Side-chain replacements in a minibinder against a DUF3224 protein

The target was a DUF3224 domain-containing protein from Nitrososphaerota.

Target sequence: MVLGELIEDESGKITGHRILDVEGPKIERSFTMAGEYKGIQATDIGTFWTVMRQGAEAEPIMYADAQGVITAKDGEGMATYTAQGIGRFTSPGKEKVRFHGSVFFRTTLTGGRRLSFLDNMVGVFEYEGDEEGNCSVKVWEWK

Starting minibinder sequence: ISAAEIAGMTPAERRFKIAKLTQLKIGLRGMARDVRIKMKRDGATPEDERELAILLQQIEEIKADIAALRQ

Co-folded model of the target and the binder:
């Protein structure tokens, strides 16, 4: 395994839903999460959309595409990211989901500060979500 | 979804359709929750009441389709 240290551990809520296409369905979700980024408290606000895909033997698979803004508490840093992942249902009722994938961070020229270690960092993530809109994410650096 | 469509589906196709419908239902429930929050915050308008009613009806229809597919 070539994973480095855990760099992000956060949890939060889905804060909105928008149906973009009923046939996928393609559903955009907005979220607010908070947690630690290498010991720095920060918030993560963003969106992701999902579509269903058919896996082997018609296994229902989700594809997700995400983006967000991370802001250190007390205003001491900001970063952005994009991410993509594959999700599978983890409950018989198809209400709980787990995604894994990759995430790519950037900082702004003036805004990195305490989050500057994220600039051009490549991570792998695990996301878990449930039917109540609770969600959590962990990210490990991929070296 | 019609009974004729269901009769023509394999078990795997039914399973996949159920997953898609479940995601659509979750999305509609989220939208209904957002409308209810707006109604409490700003006071209910006739447009809010109509939108909520439509969303709840769509959710019920999806639940019925899922139940039919699980047979």
């Amino acid at each position: 395994m070539v994973l480095g240290e855990l760099i992000e551990d956060e949890s939060g809520k889905i804060t909105g839903h928008r149906i973009l296409d009923v046939e996928g369905p393609k559903i955009e979700r907005s979220f607010t999460m908070a947690g630690e980024y290498k010991g720095i408290q920060a918030t993560d606000i963003g969106t992701f959309w999902t579509v269903m895909r058919q896996g082997a033997e018609a296994e229902p698979i989700m594809y997700a595409d995400a983006q967000g803004v991370i802001t250190a508490k007390d205003g001491e840093g900001m970063a952005t990211y994009t991410a993509q992942g594959i999700g599978r249902f983890t409950s018989p009722g198809k209400e709980k989901v787990r995604f894994h994938g990759s995430v790519f961070f950037r900082t702004t020229l003036t805004g990195g500060r305490r989050l500057s270690f994220l600039d051009n960092m490549v991570g792998v993530f695990e996301y878990e979500g449930d039917e109540e809109g609770n969600c959590s994410v962990k990210v490990w650096e991929w070296k | 979804i019609s009974a004729a469509e269901i009769a023509g589906m394999t078990p795997a196709e039914r399973r996949f359709k159920i997953a898609k419908l479940t995601q659509l239902k979750i999305g509609l429930r989220g939208m209904a929750r957002d409308v209810r929050i707006k109604m409490k915050r700003d006071g209910a308008t006739p447009e809010d009441e109509r939108e909520l009613a439509i969303l709840l009806q769509q959710i019920e229809e999806i639940k019925a389709d899922i139940a039919a597919l699980r047979q």

All structures and effects on binding described here came from computation, and none was measured.

The first variant carried the replacement F16N in the binder's second helix, and its predicted effect was negative. The phenylalanine had rested against target M52, R53, Q54 and P60, whereas with asparagine the model could not place the binder with confidence. A small polar side chain was probably a poor substitute for a broad ring on this patch. The starting design remained the running best.

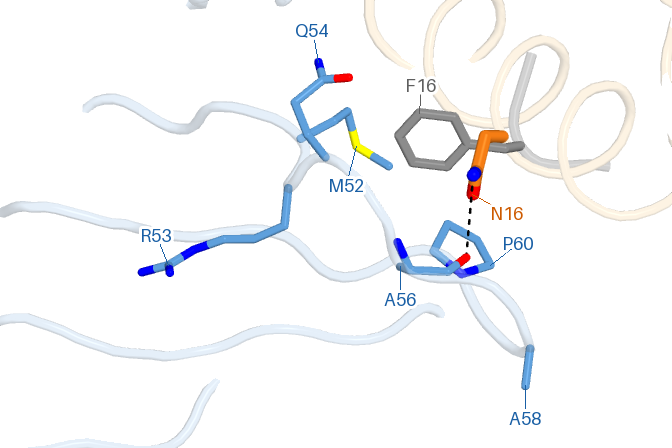
Binder F16N beside target M52, R53, Q54 and P60, with the old side chain in gray, the new one in orange and target residues in blue. Throughout, dashed lines are the polar contacts of just the one model drawn; the text counts only contacts that most of the models share.

Q23E, further along the same helix, greatly improved predicted binding. The glutamine had hydrogen-bonded to target R29 and touched target M62 and F89. Glutamate formed a salt bridge with that arginine, hydrogen-bonded to target T50 and lay against target P25 and I27. The two side chains are nearly the same size, so the likely advantage was a negative charge facing a positive one. This variant became the running best.

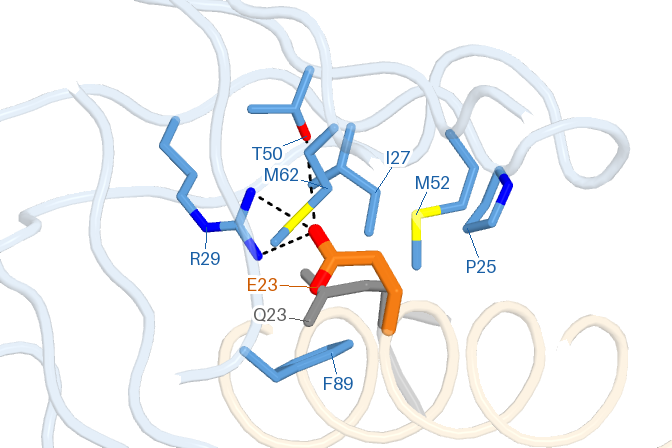
Binder Q23E among target P25, I27, R29 and T50.

Combining F16Y with G30Y gave a variant that ranked lower. Binder Y16 kept the old ring's contacts and added target M52. Binder G30 had hydrogen-bonded through its backbone to target H17, while Y30 leaned on target I14 and H17. Binder E23 also lost its bond to target T50. Bulk at position 30 may have shifted the helix, though the pair could not separate the two effects. Neither replacement was kept from this variant.

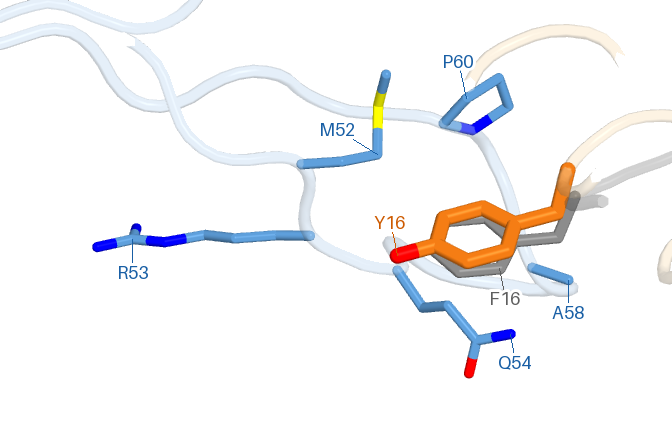
Binder F16Y with target M52, R53, Q54 and P60.

With I26G, predicted binding was essentially unchanged. The isoleucine had contacted target F89 and E95, and glycine only grazed the latter, while binder R29 picked up some packing against that glutamate. The hydrophobic side chain at position 26 therefore seemed dispensable. The running best stayed as it was.

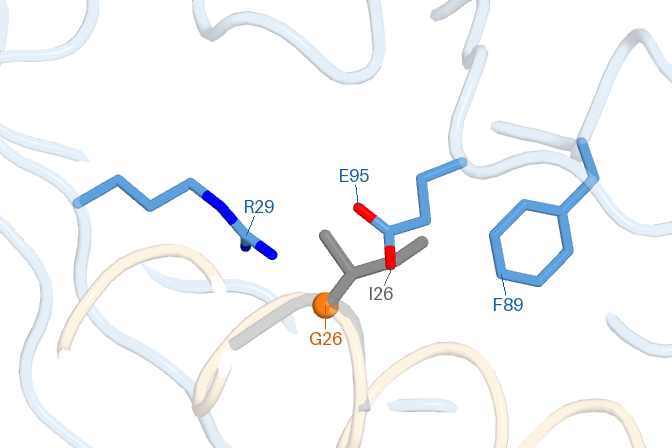
Binder I26G near target R29, F89 and E95.

The next variant combined E23D, I26S and R29K and ranked about level with the running best, which it did not replace. The shorter aspartate lost the hydrogen bond to target T50 but still formed a salt bridge with target R29. Binder S26 touched target E95, and binder K29 preserved the salt bridge to it. Both charge pairings survived, suggesting that charge mattered more here than exact shape.

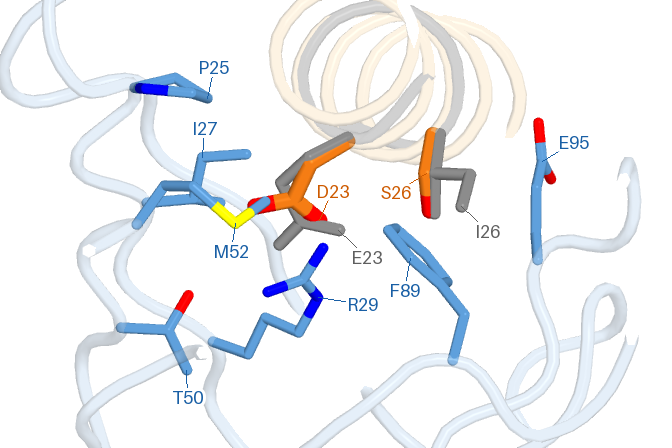
Binder E23D and I26S with target R29, T50, F89 and E95.

R15Y together with E23R was predicted to impair binding. Binder Y15 traded a hydrogen bond to the backbone of target E57 for contact with target P60. At position 23, the salt bridge gave way to a positive charge close to target R29, and binder K25 also lost its salt bridge to target E95. Repulsion between the arginines was a plausible cause, although R15Y could have contributed. The variant was set aside.

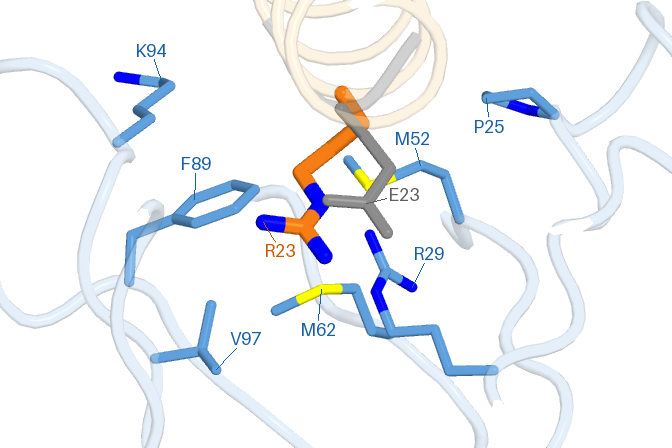
Binder E23R among target P25, R29, M52, M62 and F89.

A variant with K25Y, R29D and D34Y was far less likely to bind, by the model. Binder K25 and R29 had both formed salt bridges with target E95, while binder D34 had touched target G16 and hydrogen-bonded to the backbone and side chain of target H17. None of the new residues held a steady contact. Losing these polar links together probably explained the large drop, and the replacements were discarded.

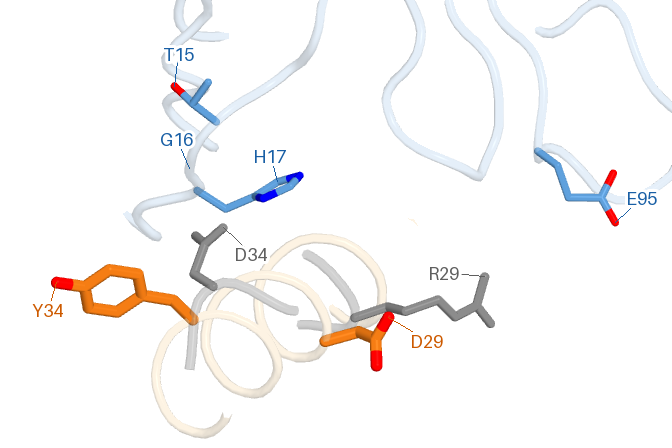
Binder D34Y and R29D with target G16, H17 and E95.

Predicted binding was reduced by E23N with R29K. The neutral asparagine sat against target P25, M52 and F89 but made neither the salt bridge to target R29 nor the bond to target T50. Binder K29 had no lasting contact this time. Since the same lysine had been tolerated alongside aspartate, which is about the size of asparagine, the missing charge at position 23 was the likelier cause. The running best was retained.

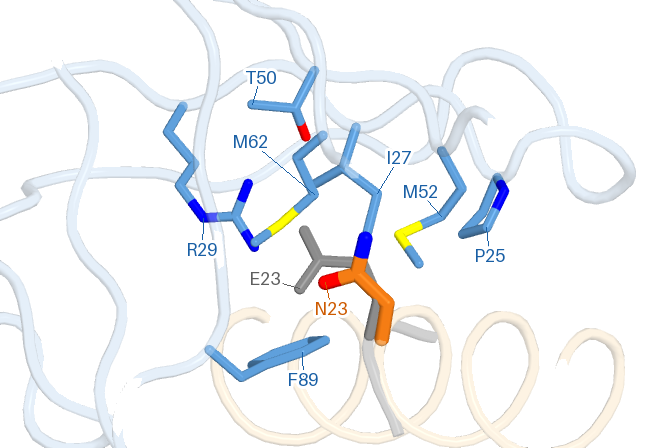
Binder E23N beside target P25, R29, T50, M52 and F89.

The pair R29E and R70E had a negative predicted effect. Reversing the charge at binder position 29 removed its salt bridge to target E95, and the bridge from binder K25 disappeared too. Binder R70, in the third helix, had only brushed target G93. This pointed toward an acid being unwelcome near target E95, without ruling out a part for R70E. Neither was carried forward.

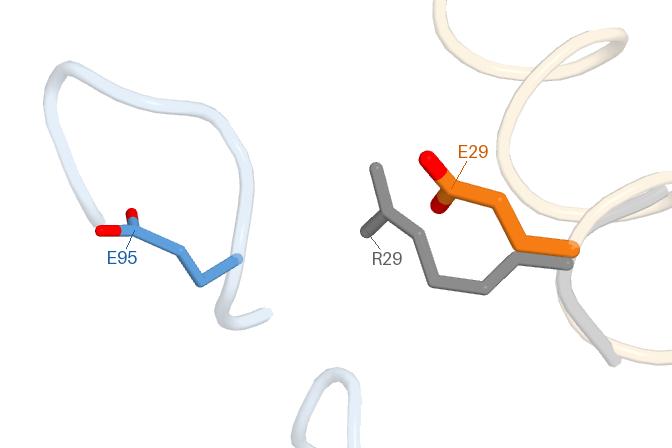
Binder R29E and target E95.

D34S alone left predicted binding about the same. Serine gave up the aspartate's contacts with target G16 and H17, and binder G30 and M31 lost their hold on that histidine as well. These interactions apparently added little overall, which suggested that the earlier drop with K25Y, R29D and D34Y owed more to the lost salt bridges or the added bulk. The running best kept D34.

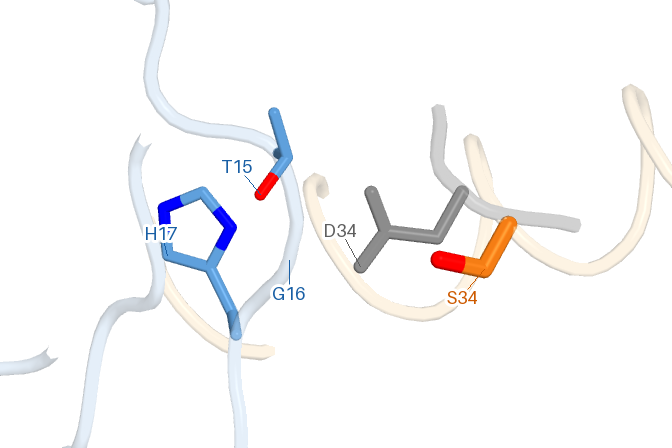
Binder D34S next to target T15, G16 and H17.

F16Y paired with I62T was predicted to improve binding. The tyrosine retained contact with target R53, Q54 and P60, added target M52 and hydrogen-bonded to the backbone of target Q54. Binder position 62, in the third helix, had no steady contact before or after. A ring that could also hydrogen-bond offered a visible explanation, but an indirect effect of T62 was possible. Both replacements entered the running best.

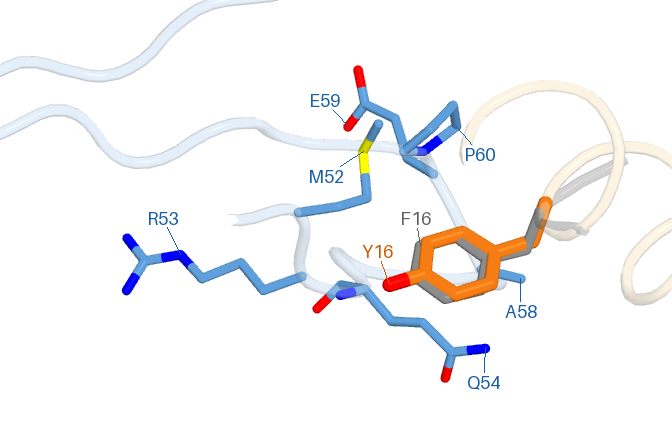
Binder F16Y against target M52, R53, Q54 and P60.

The variant carrying Y16F and I54A showed no clear change in rank. Restoring phenylalanine removed the contact with target M52 and the bond to target Q54, while binder position 54 stayed out of steady contact. Either ring thus seemed acceptable at position 16, and the preceding gain could not safely be assigned to the tyrosine's hydroxyl. The running best kept Y16 and I54.

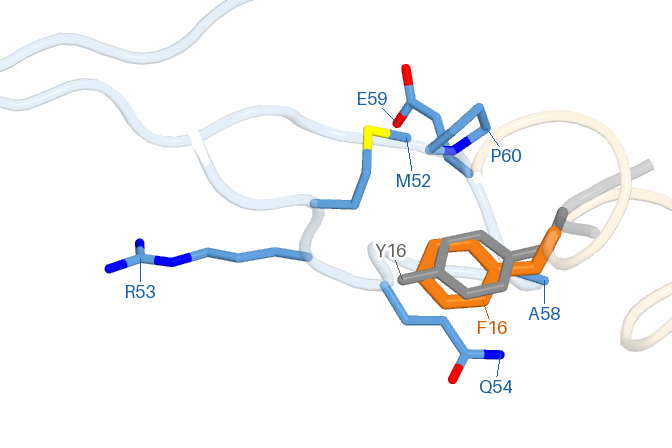
Binder Y16F with target M52, R53, Q54 and P60.

Together, I26S, L28Y and I59V had a positive predicted effect. Binder S26 left target F89, stayed against target E95 and gained a hydrogen bond to target R29. Binder Y28 lay on target I19 as the leucine had, and binder V59 made no steady contact from the third helix. Elsewhere, binder A19 reached target F89 and binder L24 reached target V22. The new bond and packing may have helped, but I26S had also appeared in a neutral variant, and no single replacement could be credited. All three joined the running best.

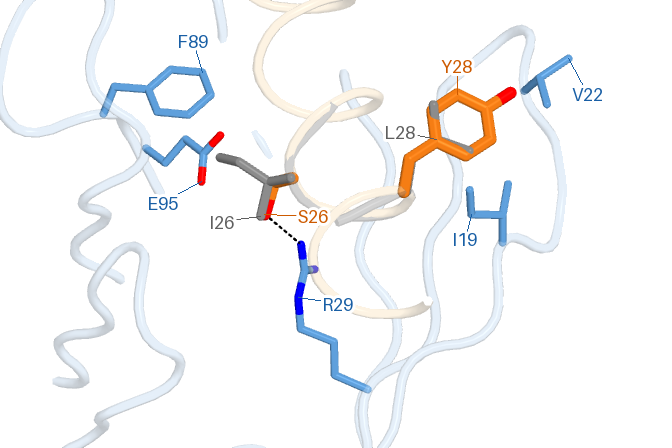
Binder I26S and L28Y with target I19, R29, F89 and E95.

With K25N, G27Y and G30N, the design ranked far lower. Binder K25 had paired with target E95, binder G30 had bonded through its backbone to target H17, and binder G27 had sat just within reach of target H17, I19 and I27. The variant had no reliable bound arrangement. A tyrosine may not have fitted where glycine let the helix approach closely, and the loss of lysine's charge may have added to the cost. The running best stood.

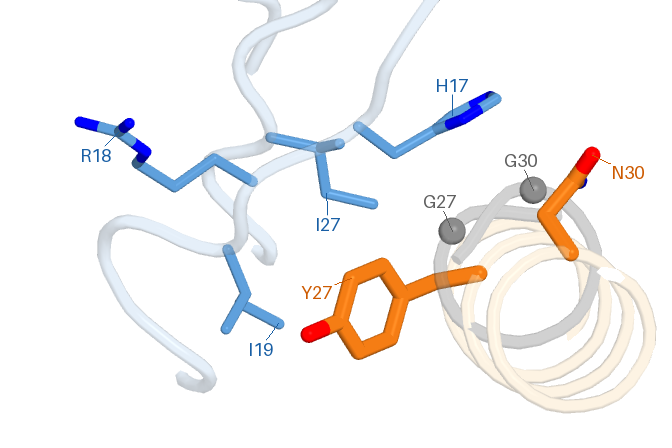
Binder G27Y and G30N near target H17, I19 and I27.

The combination of E23R, D34H and R70K sharply reduced predicted binding. The model again found no dependable placement, so the new contacts were unknown. Binder D34's bonds to target H17 had seemed expendable, and binder R70 only skimmed target G93. The main suspect was therefore the charge reversal facing target R29, in line with the earlier variant containing E23R. None of these replacements was kept.

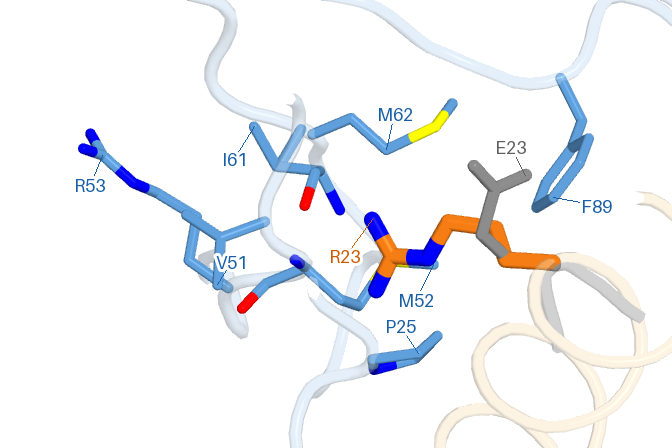
Binder E23R, laid onto the earlier design's pose, with target P25, M52, M62 and F89.

L24F with R33Q made the design less likely to bind, by the model. The leucine had spanned target I19, V22 and P25, but phenylalanine lost the first of these. Binder Q33 gave up only faint contact with target E132 and G133. Binder Y16 and K20 also lost their hydrogen bonds to the backbone of target Q54 and E23, respectively, hinting that the larger ring had nudged the helix. The variant was dropped.

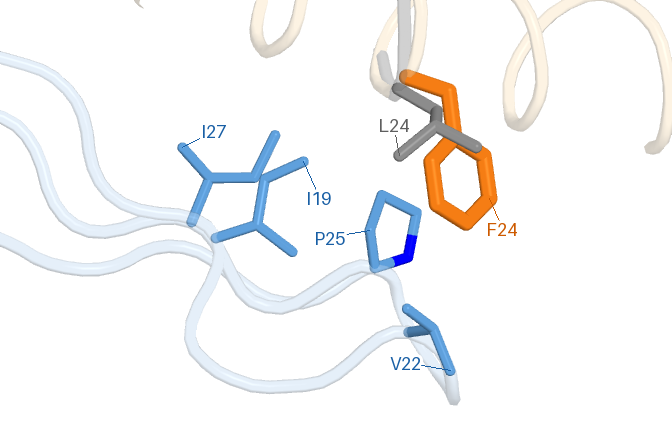
Binder L24F beside target I19, V22 and P25.

A12G and A19L together were predicted to impair binding severely. Binder A12 had lightly touched target E57 and A58, and glycine lost that contact. Binder L19 met target P60 and F89 just as alanine had, so the contacts did not explain the size of the drop. Crowding by leucine or loosening of the helix by glycine were both possible. The running best was unchanged.

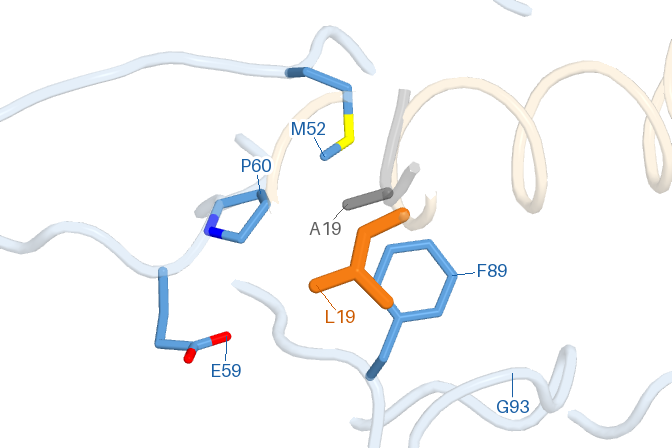
Binder A19L with target M52, P60 and F89.

The best design overall carried F16Y, Q23E, I26S, L28Y, I59V and I62T. It ranked far higher than the start and had a confidently predicted interface.

Final sequence: ISAAEIAGMTPAERRYKIAKLTELKSGYRGMARDVRIKMKRDGATPEDERELAILLQQVEETKADIAALRQ

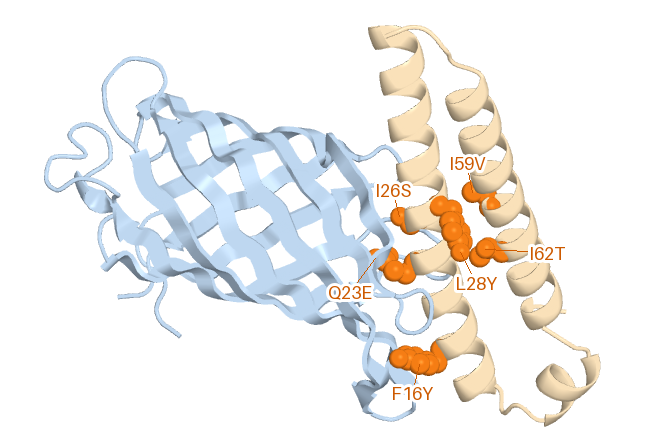
The whole final complex, with the target in pale blue, the binder in pale orange and side chains that differ from the start as orange spheres.

Against this target, the predictions favored an interface carried by the binder's second helix, with charges matched to the target's. The clearest preference was for an acid at binder position 23, facing target R29: glutamate gave a large gain on its own, and aspartate appeared to serve too. Basic side chains at binder positions 25 and 29 suited target E95. Around these pairs, the model favored an aromatic ring at binder position 16, against target R53, Q54 and P60, and leucine at position 24, across target I19, V22 and P25. Binder positions 26 and 34 tolerated small residues, and position 28 accepted leucine or tyrosine.

The predictions argued against asparagine at binder position 16, a neutral or positive residue at 23 and an acid at 29. On the less certain evidence of combined replacements, they also favored keeping binder A12, avoiding phenylalanine at 24 and leaving positions 19, 27 and 30 small.